# A helical minibinder against an Aestuariivivens HEPN domain protein

Target sequence: MKNQSTQLFEKAFKNLTEANKELYRPEEDIIAYSICKNSQMAIMNFLKGYLSKRGVNPDAYKTIDQLFDKCKTLNKNFEKIDLSNLNCTNHEMDSRYCHEVSKINTCFATANNLYAFLKDEKELTS

Starting binder: SRQRFFVAAFDLQRAYGRALREKGASEEELEEVATELWFLMLEVSEEEYEEFLRAVKRLAEEARR

Backbone model:
Amino acid sequence: MKNQSTQLFEKAFKNLTEANKELYRPEEDIIAYSICKNSQMAIMNFLKGYLSKRGVNPDAYKTIDQLFDKCKTLNKNFEKIDLSNLNCTNHEMDSRYCHEVSKINTCFATANNLYAFLKDEKELTS
Amino acid sequence: SRQRFFVAAFDLQRAYGRALREKGASEEELEEVATELWFLMLEVSEEEYEEFLRAVKRLAEEARR
């Protein structure tokens, strides 16, 4: 049976995989909301996975900002991660707001950067 | 920065995929190529960013010929 941290990290990577698949579809078929939603879900699940690994109940936190603030208290190296450029940060997470490919790329790139950070910190392996 | 690397790399990968599609690549082939490039991007070190971006740009340019 996998522990919660491992399950959350696997779910986060699955979110990245889904965003990647959508990003490379023909432009007329791309659902921009799906890419940004999956990228934000990946970020949330990575942060929750880290909290779980450190013995913190991730369900105590509801937003990316809350999760990230808690992660920074546990490991100051999280200060190297910039989440302020998520292009879909307003309440309207529909395709209209995230139409531009550059904004979609930034959202997905942010999620990939967090993955790479956790990998570099050896947090994704047991 | 790594985030800027990913943004640039994704743009080039999309251009490469677009060129391959125009040359008749199937959706299955496009997904396979995109996934393989994505996995490579995840392993590129900072010292290799510019070389990697140059390589993908060349792939996209050659595919458009």

## The site

The target was a HEPN domain-containing protein from Aestuariivivens, possibly a single domain of it. The site was mostly helical, running from Phe13 to Ile30, with a loop at Tyr24, and from Val101 to Asp120. The 65-residue binder met it with its first two helices. All structures and binding effects here were computed, not measured, and may be mistaken.

Each variant was compared with the parent sequence, the best design up to that point. Changes always refer to binder residues.

## The rim and centre of the interface

The first variant combined Arg2Ile, Glu27Pro and Glu43Trp. In helix 1, Arg2 had packed on target Ala116 and formed a salt bridge with Asp120. In helix 2, Glu27 had grazed target Pro26, and Glu43 had paired with target Lys119. The combination was predicted to be severely damaging, and no reliable bound arrangement emerged. Removing the charge pairs or putting proline into a helix could each have contributed.

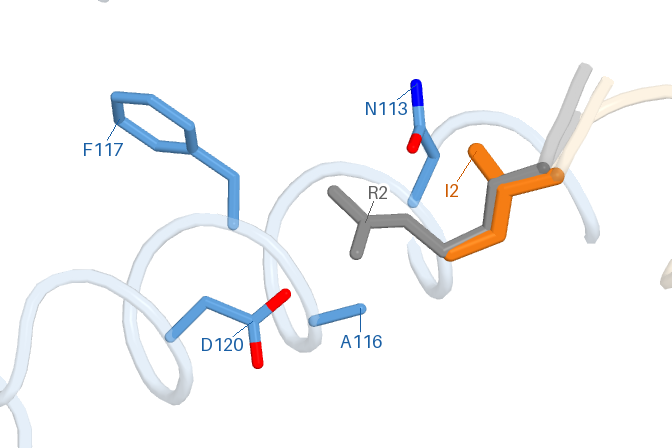
Arg2Ile near target Asn113, Ala116 and Asp120, with the old side chain gray, the new one orange and target residues blue. Each close-up shows one of several predicted models, with close polar atoms joined by dashes; some don't hold up in repeat predictions, and the text doesn't count them.

Phe6Gly, Arg14Lys and Trp38Tyr came next, together. Phe6 had lain on target Ala109, Asn112 and Asn113, and Arg14 on target Leu23 and Tyr24, with a salt bridge to Glu27. Trp38, in helix 2, had covered target Phe13, Leu16, Thr17, Asn20 and Phe108 and hydrogen-bonded to Asn112. The predicted effect was again very damaging. Gly6 hardly reached the target, Lys14 kept only Leu23, and Tyr38 retained the hydrogen bond but lost Phe13 and Thr17. Binder Arg2 also let go of Ala116 and Asp120. Lost packing probably mattered, though no single change could be blamed.

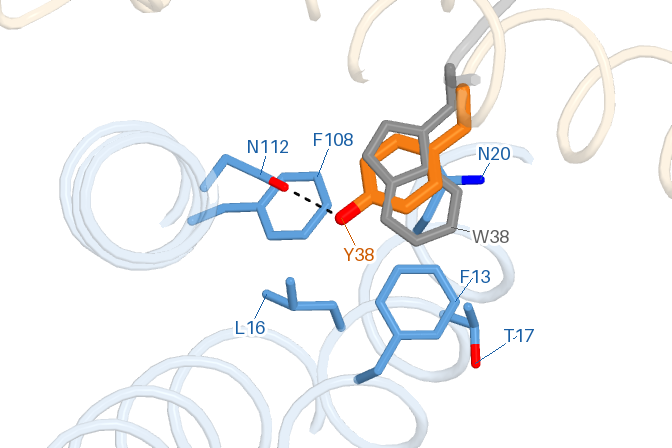
Trp38Tyr among target Phe13, Leu16, Thr17, Asn20, Phe108 and Asn112.

Trp38Leu altered only the large ring at that central patch. By itself, it was predicted to be severely damaging. Leucine still touched target Leu16, Thr17 and Asn20, but lost Phe13, Phe108 and the bond to Asn112. The patch appeared to need the breadth of tryptophan, and perhaps its ring NH, which leucine cannot replace.

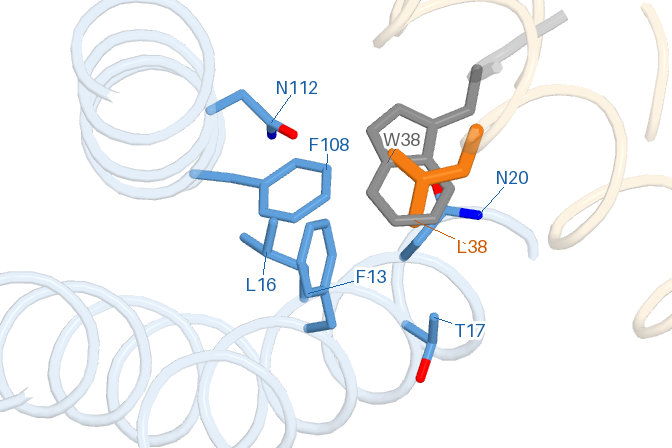
Trp38Leu beside target Phe13, Leu16, Phe108 and Asn112.

## The start of helix 1

Gln3Met replaced a glutamine that had only brushed target Asp82, Asn85, Thr106, Ala109, Thr110 and Asn113. This change was predicted to be advantageous, and the variant became the parent sequence. Met3 packed on Thr106, Ala109 and Thr110. Their methyl groups likely suited a flexible, nonpolar side chain better than an amide.

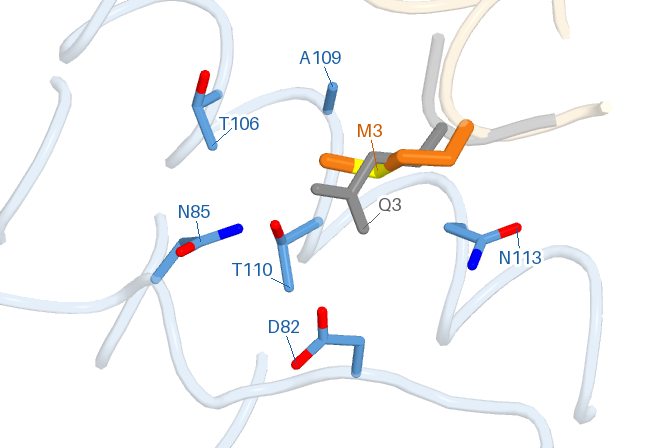
Gln3Met near target Thr106, Ala109, Thr110 and Asn113.

In the new parent sequence, Arg2 hydrogen-bonded to target Asn113 as well as contacting Ala116 and Asp120. Exchanging it through Arg2Lys was predicted to be damaging. Lysine preserved the packing and the salt bridge but not the hydrogen bond. Positive charge alone therefore seemed insufficient, perhaps because arginine's broad guanidinium group can serve several partners at once.

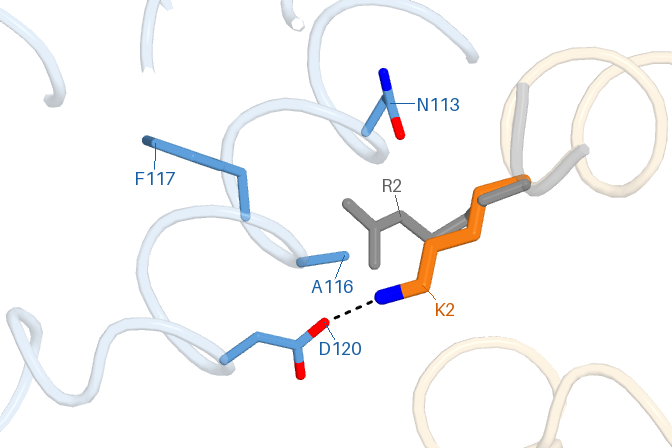
Arg2Lys beside target Asn113, Ala116 and Asp120.

Arg2His put a ring in place of the same arginine. It too was damaging in the predictions. Histidine made only marginal contact with target Asn113 and Asp120, probably because it is shorter and mostly uncharged. Arg2 was retained.

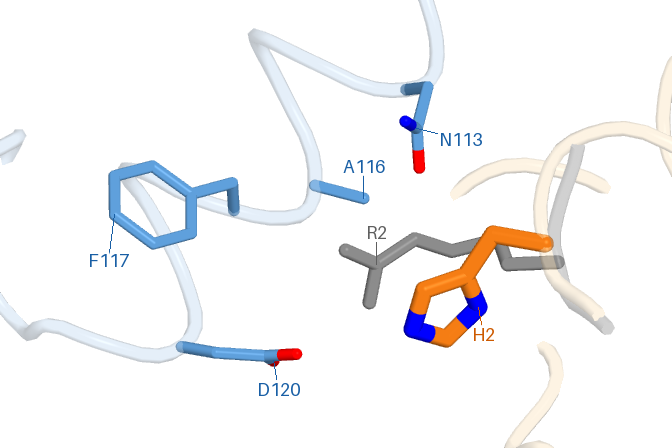
Arg2His beside target Asn113, Ala116 and Asp120.

Another variant joined Met3Glu, Phe6Asp and Leu42Tyr. Met3 and Phe6 had covered the surface around target Ala109, while Leu42, in helix 2, had rested on target Phe13 and Tyr115. The set was predicted to be highly damaging, leaving no dependable model of the complex. Burying carboxylates in place of hydrophobic groups was a plausible cause, although the bulkier tyrosine may have shared the blame.

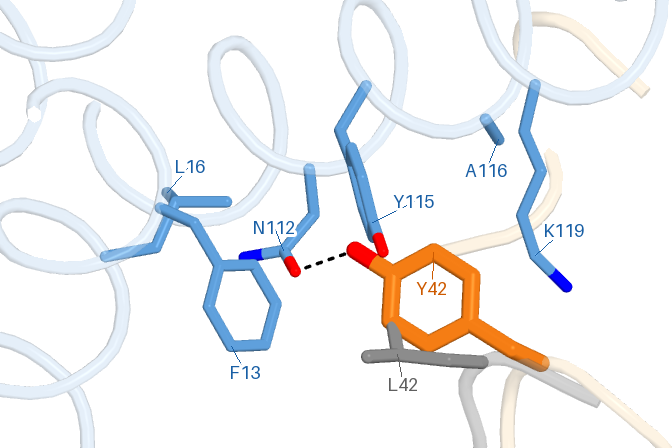
Leu42Tyr near target Phe13, Asn112, Tyr115 and Lys119.

## Around target Tyr24 and its loop

Gly17Leu, Ala34Asn and Tyr49Arg were made together. Gly17 in helix 1 and Tyr49 in helix 3 had no steady target contact, and Ala34 in helix 2 had packed on target Tyr24. The predictions found this combination advantageous, and all three changes entered the parent sequence. Leu17 and Asn34 both packed on Tyr24, and Asn34 hydrogen-bonded to the backbone of target Asn20. Arg49 stayed off the interface. Fuller enclosure of the tyrosine or a steadier helix without glycine might have helped, but the contributions were not separated.

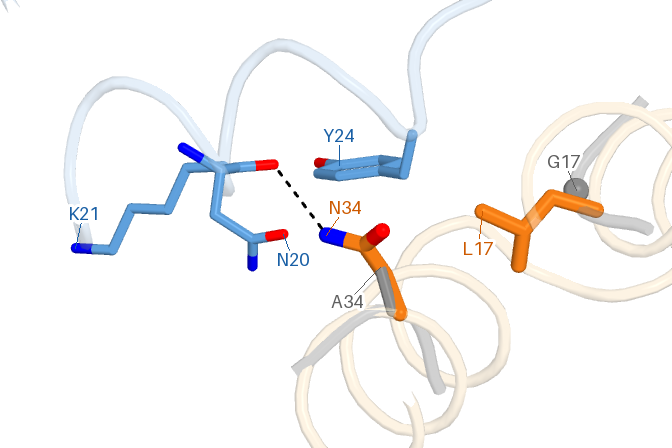
Ala34Asn and Gly17Leu around target Asn20, Lys21 and Tyr24.

Glu27Gln removed the charge from a binder residue that just skimmed target Tyr24. It was predicted to be tolerated, with no clear gain, and was not kept. Glutamine was equally peripheral, suggesting that this charge did little for the interface.

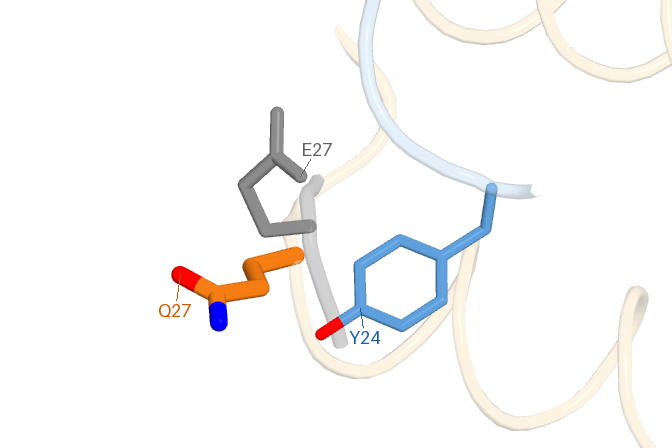
Glu27Gln near target Tyr24.

Leu17Ala shortened the side chain lying against target Tyr24. The predicted effect was neutral. Alanine scarcely met the ring, and binder Asn34 lost its bond to the Asn20 backbone, but binder Gln13 and Arg14 now packed on Tyr24. Either these neighbours compensated or the leucine contact had been worth little.

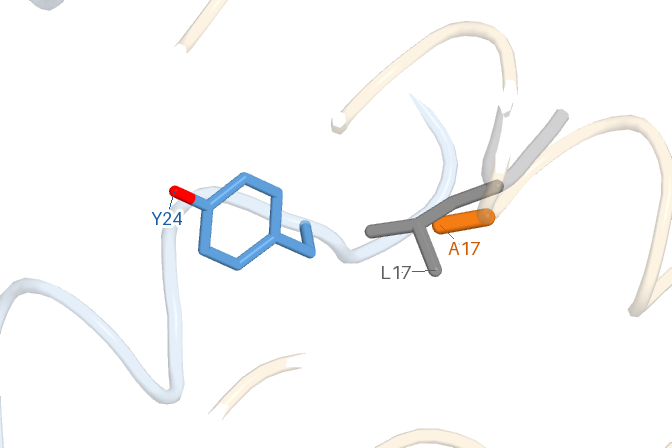
Leu17Ala beside target Tyr24.

Leu17Tyr enlarged the same Tyr24-facing residue. This was also predicted to be tolerated. Tyr17 packed on the target ring with no evident advantage, so position 17 seemed to accept a wide range of sizes. The parent sequence kept leucine.

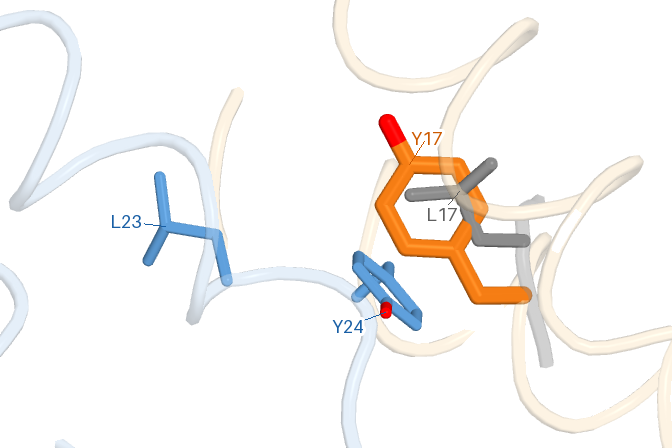
Leu17Tyr next to target Leu23 and Tyr24.

Leu17Val, Arg21Val and Trp38Val were then combined. Leu17 had touched target Tyr24, Arg21 had bonded to that residue's backbone and packed on Pro26, and Trp38 had filled the central patch. Severe damage was predicted, and the binder could not be placed with confidence. Given the earlier Trp38Leu result, losing tryptophan may have been enough, though valine is also a poor helix former and cannot make arginine's side-chain hydrogen bond.

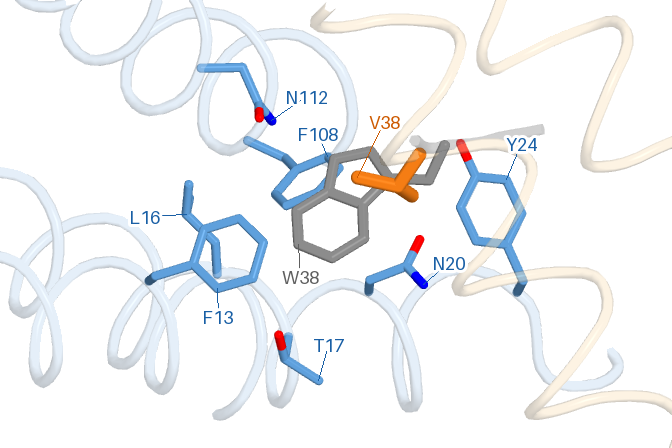
Trp38Val among target Phe13, Leu16, Asn20, Phe108 and Asn112.

Arg14Leu replaced the helix 1 arginine that formed a salt bridge with target Glu27. The change was tolerated in the predictions but not adopted. Leucine only grazed target Leu23 and Ile30, while binder Arg18 gained packing on Glu27. The bridge from position 14 appeared dispensable, possibly because Arg18 lay close to the same glutamate.

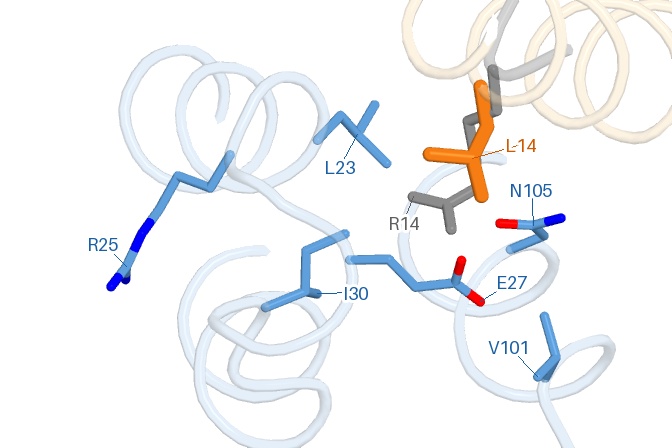
Arg14Leu near target Leu23, Glu27 and Ile30.

The next variant carried Leu17Trp, Asn34Asp and Phe39Leu. Leu17 and Asn34 had flanked target Tyr24, with Asn34 bonded to the Asn20 backbone, and Phe39 in helix 2 had packed on target Phe13. Together they were predicted to be severely damaging, and no trustworthy pose was found. Crowding, added charge and reduced cover of Phe13 were all possible causes.

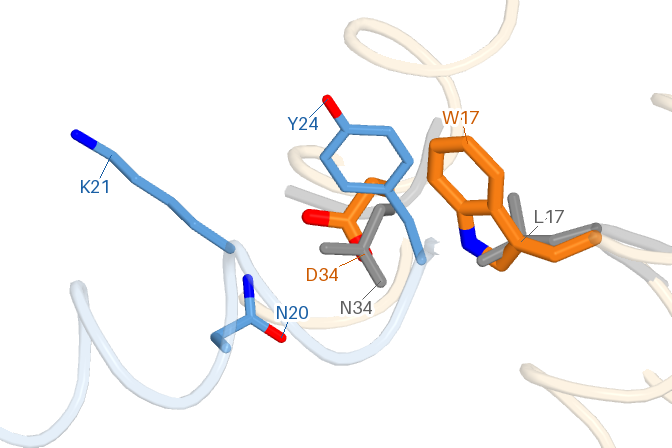
Asn34Asp and Leu17Trp, overlaid on the parent's pose, near target Asn20, Lys21 and Tyr24.

Asn34Asp was then made alone, at the residue bridging target Asn20 and Tyr24. It was predicted to be damaging, though less so than the triple change. Aspartate still packed on Tyr24 and hydrogen-bonded to Asn20, but no longer to its backbone. Unlike asparagine, it cannot donate a side-chain hydrogen bond to a carbonyl. Since the Leu17Ala variant had lost that bond harmlessly, the cost of partly burying a charge may have mattered more.

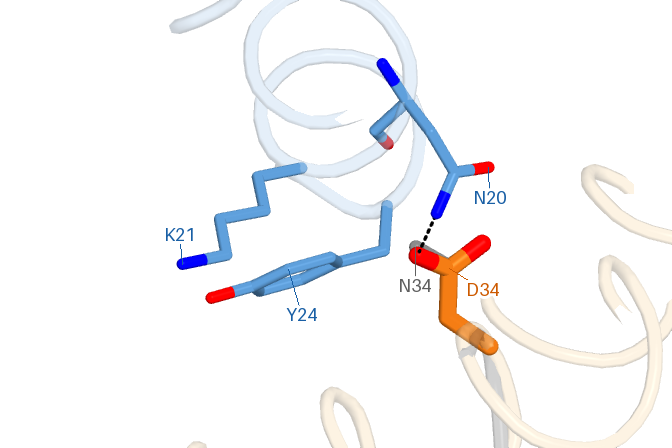
Asn34Asp beside target Asn20, Lys21 and Tyr24.

## The Phe108 patch and the middle of helix 1

Trp38Leu was repeated in the current parent sequence, where tryptophan still spanned target Phe13 to Phe108 and bonded to Asn112. Once more, the prediction was severely damaging. Leucine packed only on target Thr17 and Asn20. The changes accumulated elsewhere had apparently not eased the dependence on the large ring.

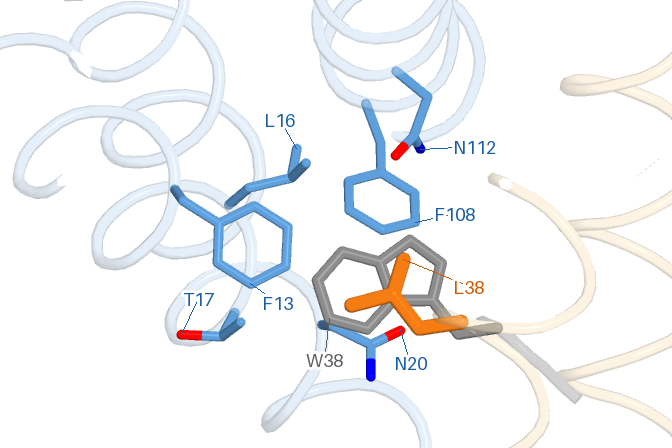
Trp38Leu among target Phe13, Thr17, Asn20, Phe108 and Asn112.

Phe10Ala trimmed a helix 1 residue that had packed on target Phe108, Ala109 and Asn112. This was predicted to be damaging. Alanine lost those contacts and only brushed target Asn105, probably leaving a hydrophobic surface uncovered.

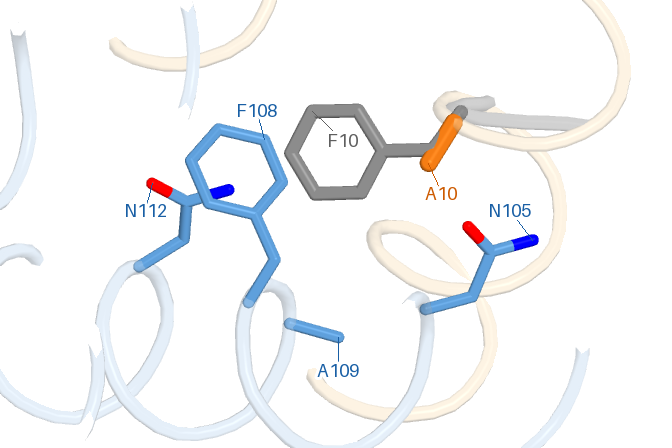
Phe10Ala near target Asn105, Phe108, Ala109 and Asn112.

Arg14His returned to the arginine paired with target Glu27. Its predicted effect was neutral, and arginine stayed. Histidine had only faint contact with target Leu23, Val101 and Asn105, further evidence that this salt bridge was optional.

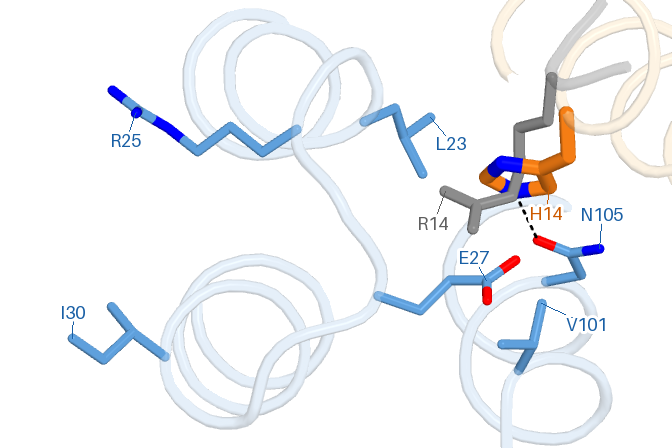
Arg14His near target Leu23, Glu27, Val101 and Asn105.

Phe10Leu exchanged the ring on target Phe108, Ala109 and Asn112 for a branched aliphatic group. The change was predicted to be advantageous and was kept. Leucine held on to Phe108 and Ala109 and packed on Asn105 instead of Asn112. Binder Arg14 gained a hydrogen bond to the backbone of target Arg25, and binder Glu31 one to Tyr24. Leucine may have covered the surface that alanine left bare while letting the helices settle more closely than phenylalanine did.

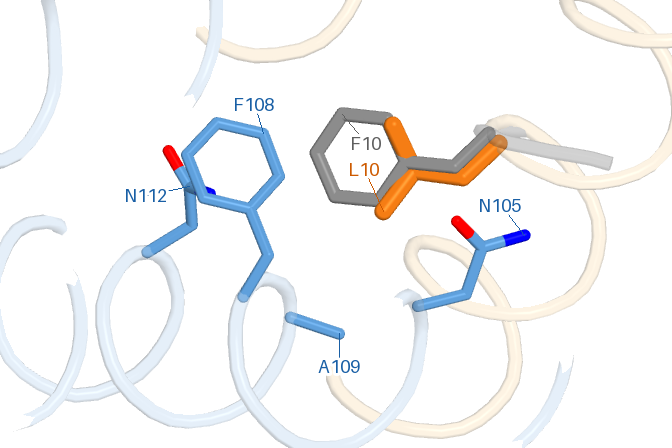
Phe10Leu against target Asn105, Phe108, Ala109 and Asn112.

## The whole interface

The best design carried Gln3Met, Phe10Leu, Gly17Leu, Ala34Asn and Tyr49Arg. It was predicted to be far better than the starting binder, with a confidently modelled interface.

Final binder: SRMRFFVAALDLQRAYLRALREKGASEEELEEVNTELWFLMLEVSEEEREEFLRAVKRLAEEARR

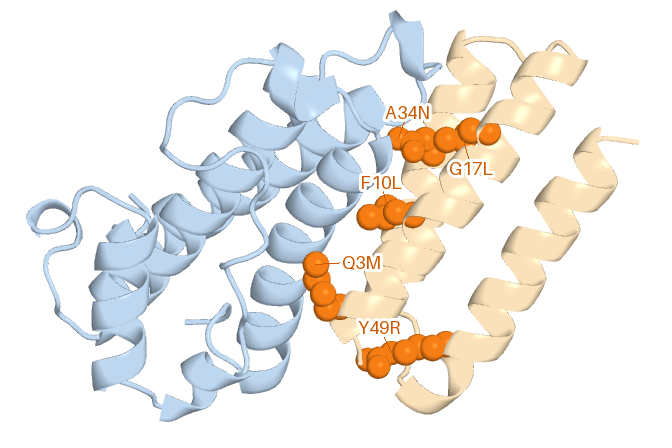
The final complex, with the target pale blue, the binder pale orange and side chains that differ from the start as orange spheres.

The predictions favored a hydrophobic centre built on binder Trp38, spanning target Phe13 and Phe108 and bonding to Asn112. Along helix 1, they favored methionine at position 3 over target Thr106, Ala109 and Thr110, and a medium-sized hydrophobic residue, leucine, at position 10. At the polar margins, they preferred arginine at position 2 for target Asn113 and Asp120, and neutral asparagine over aspartate at position 34, beside target Asn20 and Tyr24.

Binder positions 14, 17 and 27 accepted the single changes tried. Binder Phe6, Arg21, Phe39, Leu42 and Glu43 also contacted the target but were changed only in damaging combinations, so their individual importance remained open. Above all, the predictions argued against shrinking Trp38, and also against cutting position 10 back to alanine, replacing Arg2 with lysine or histidine, or placing a negative charge at position 34.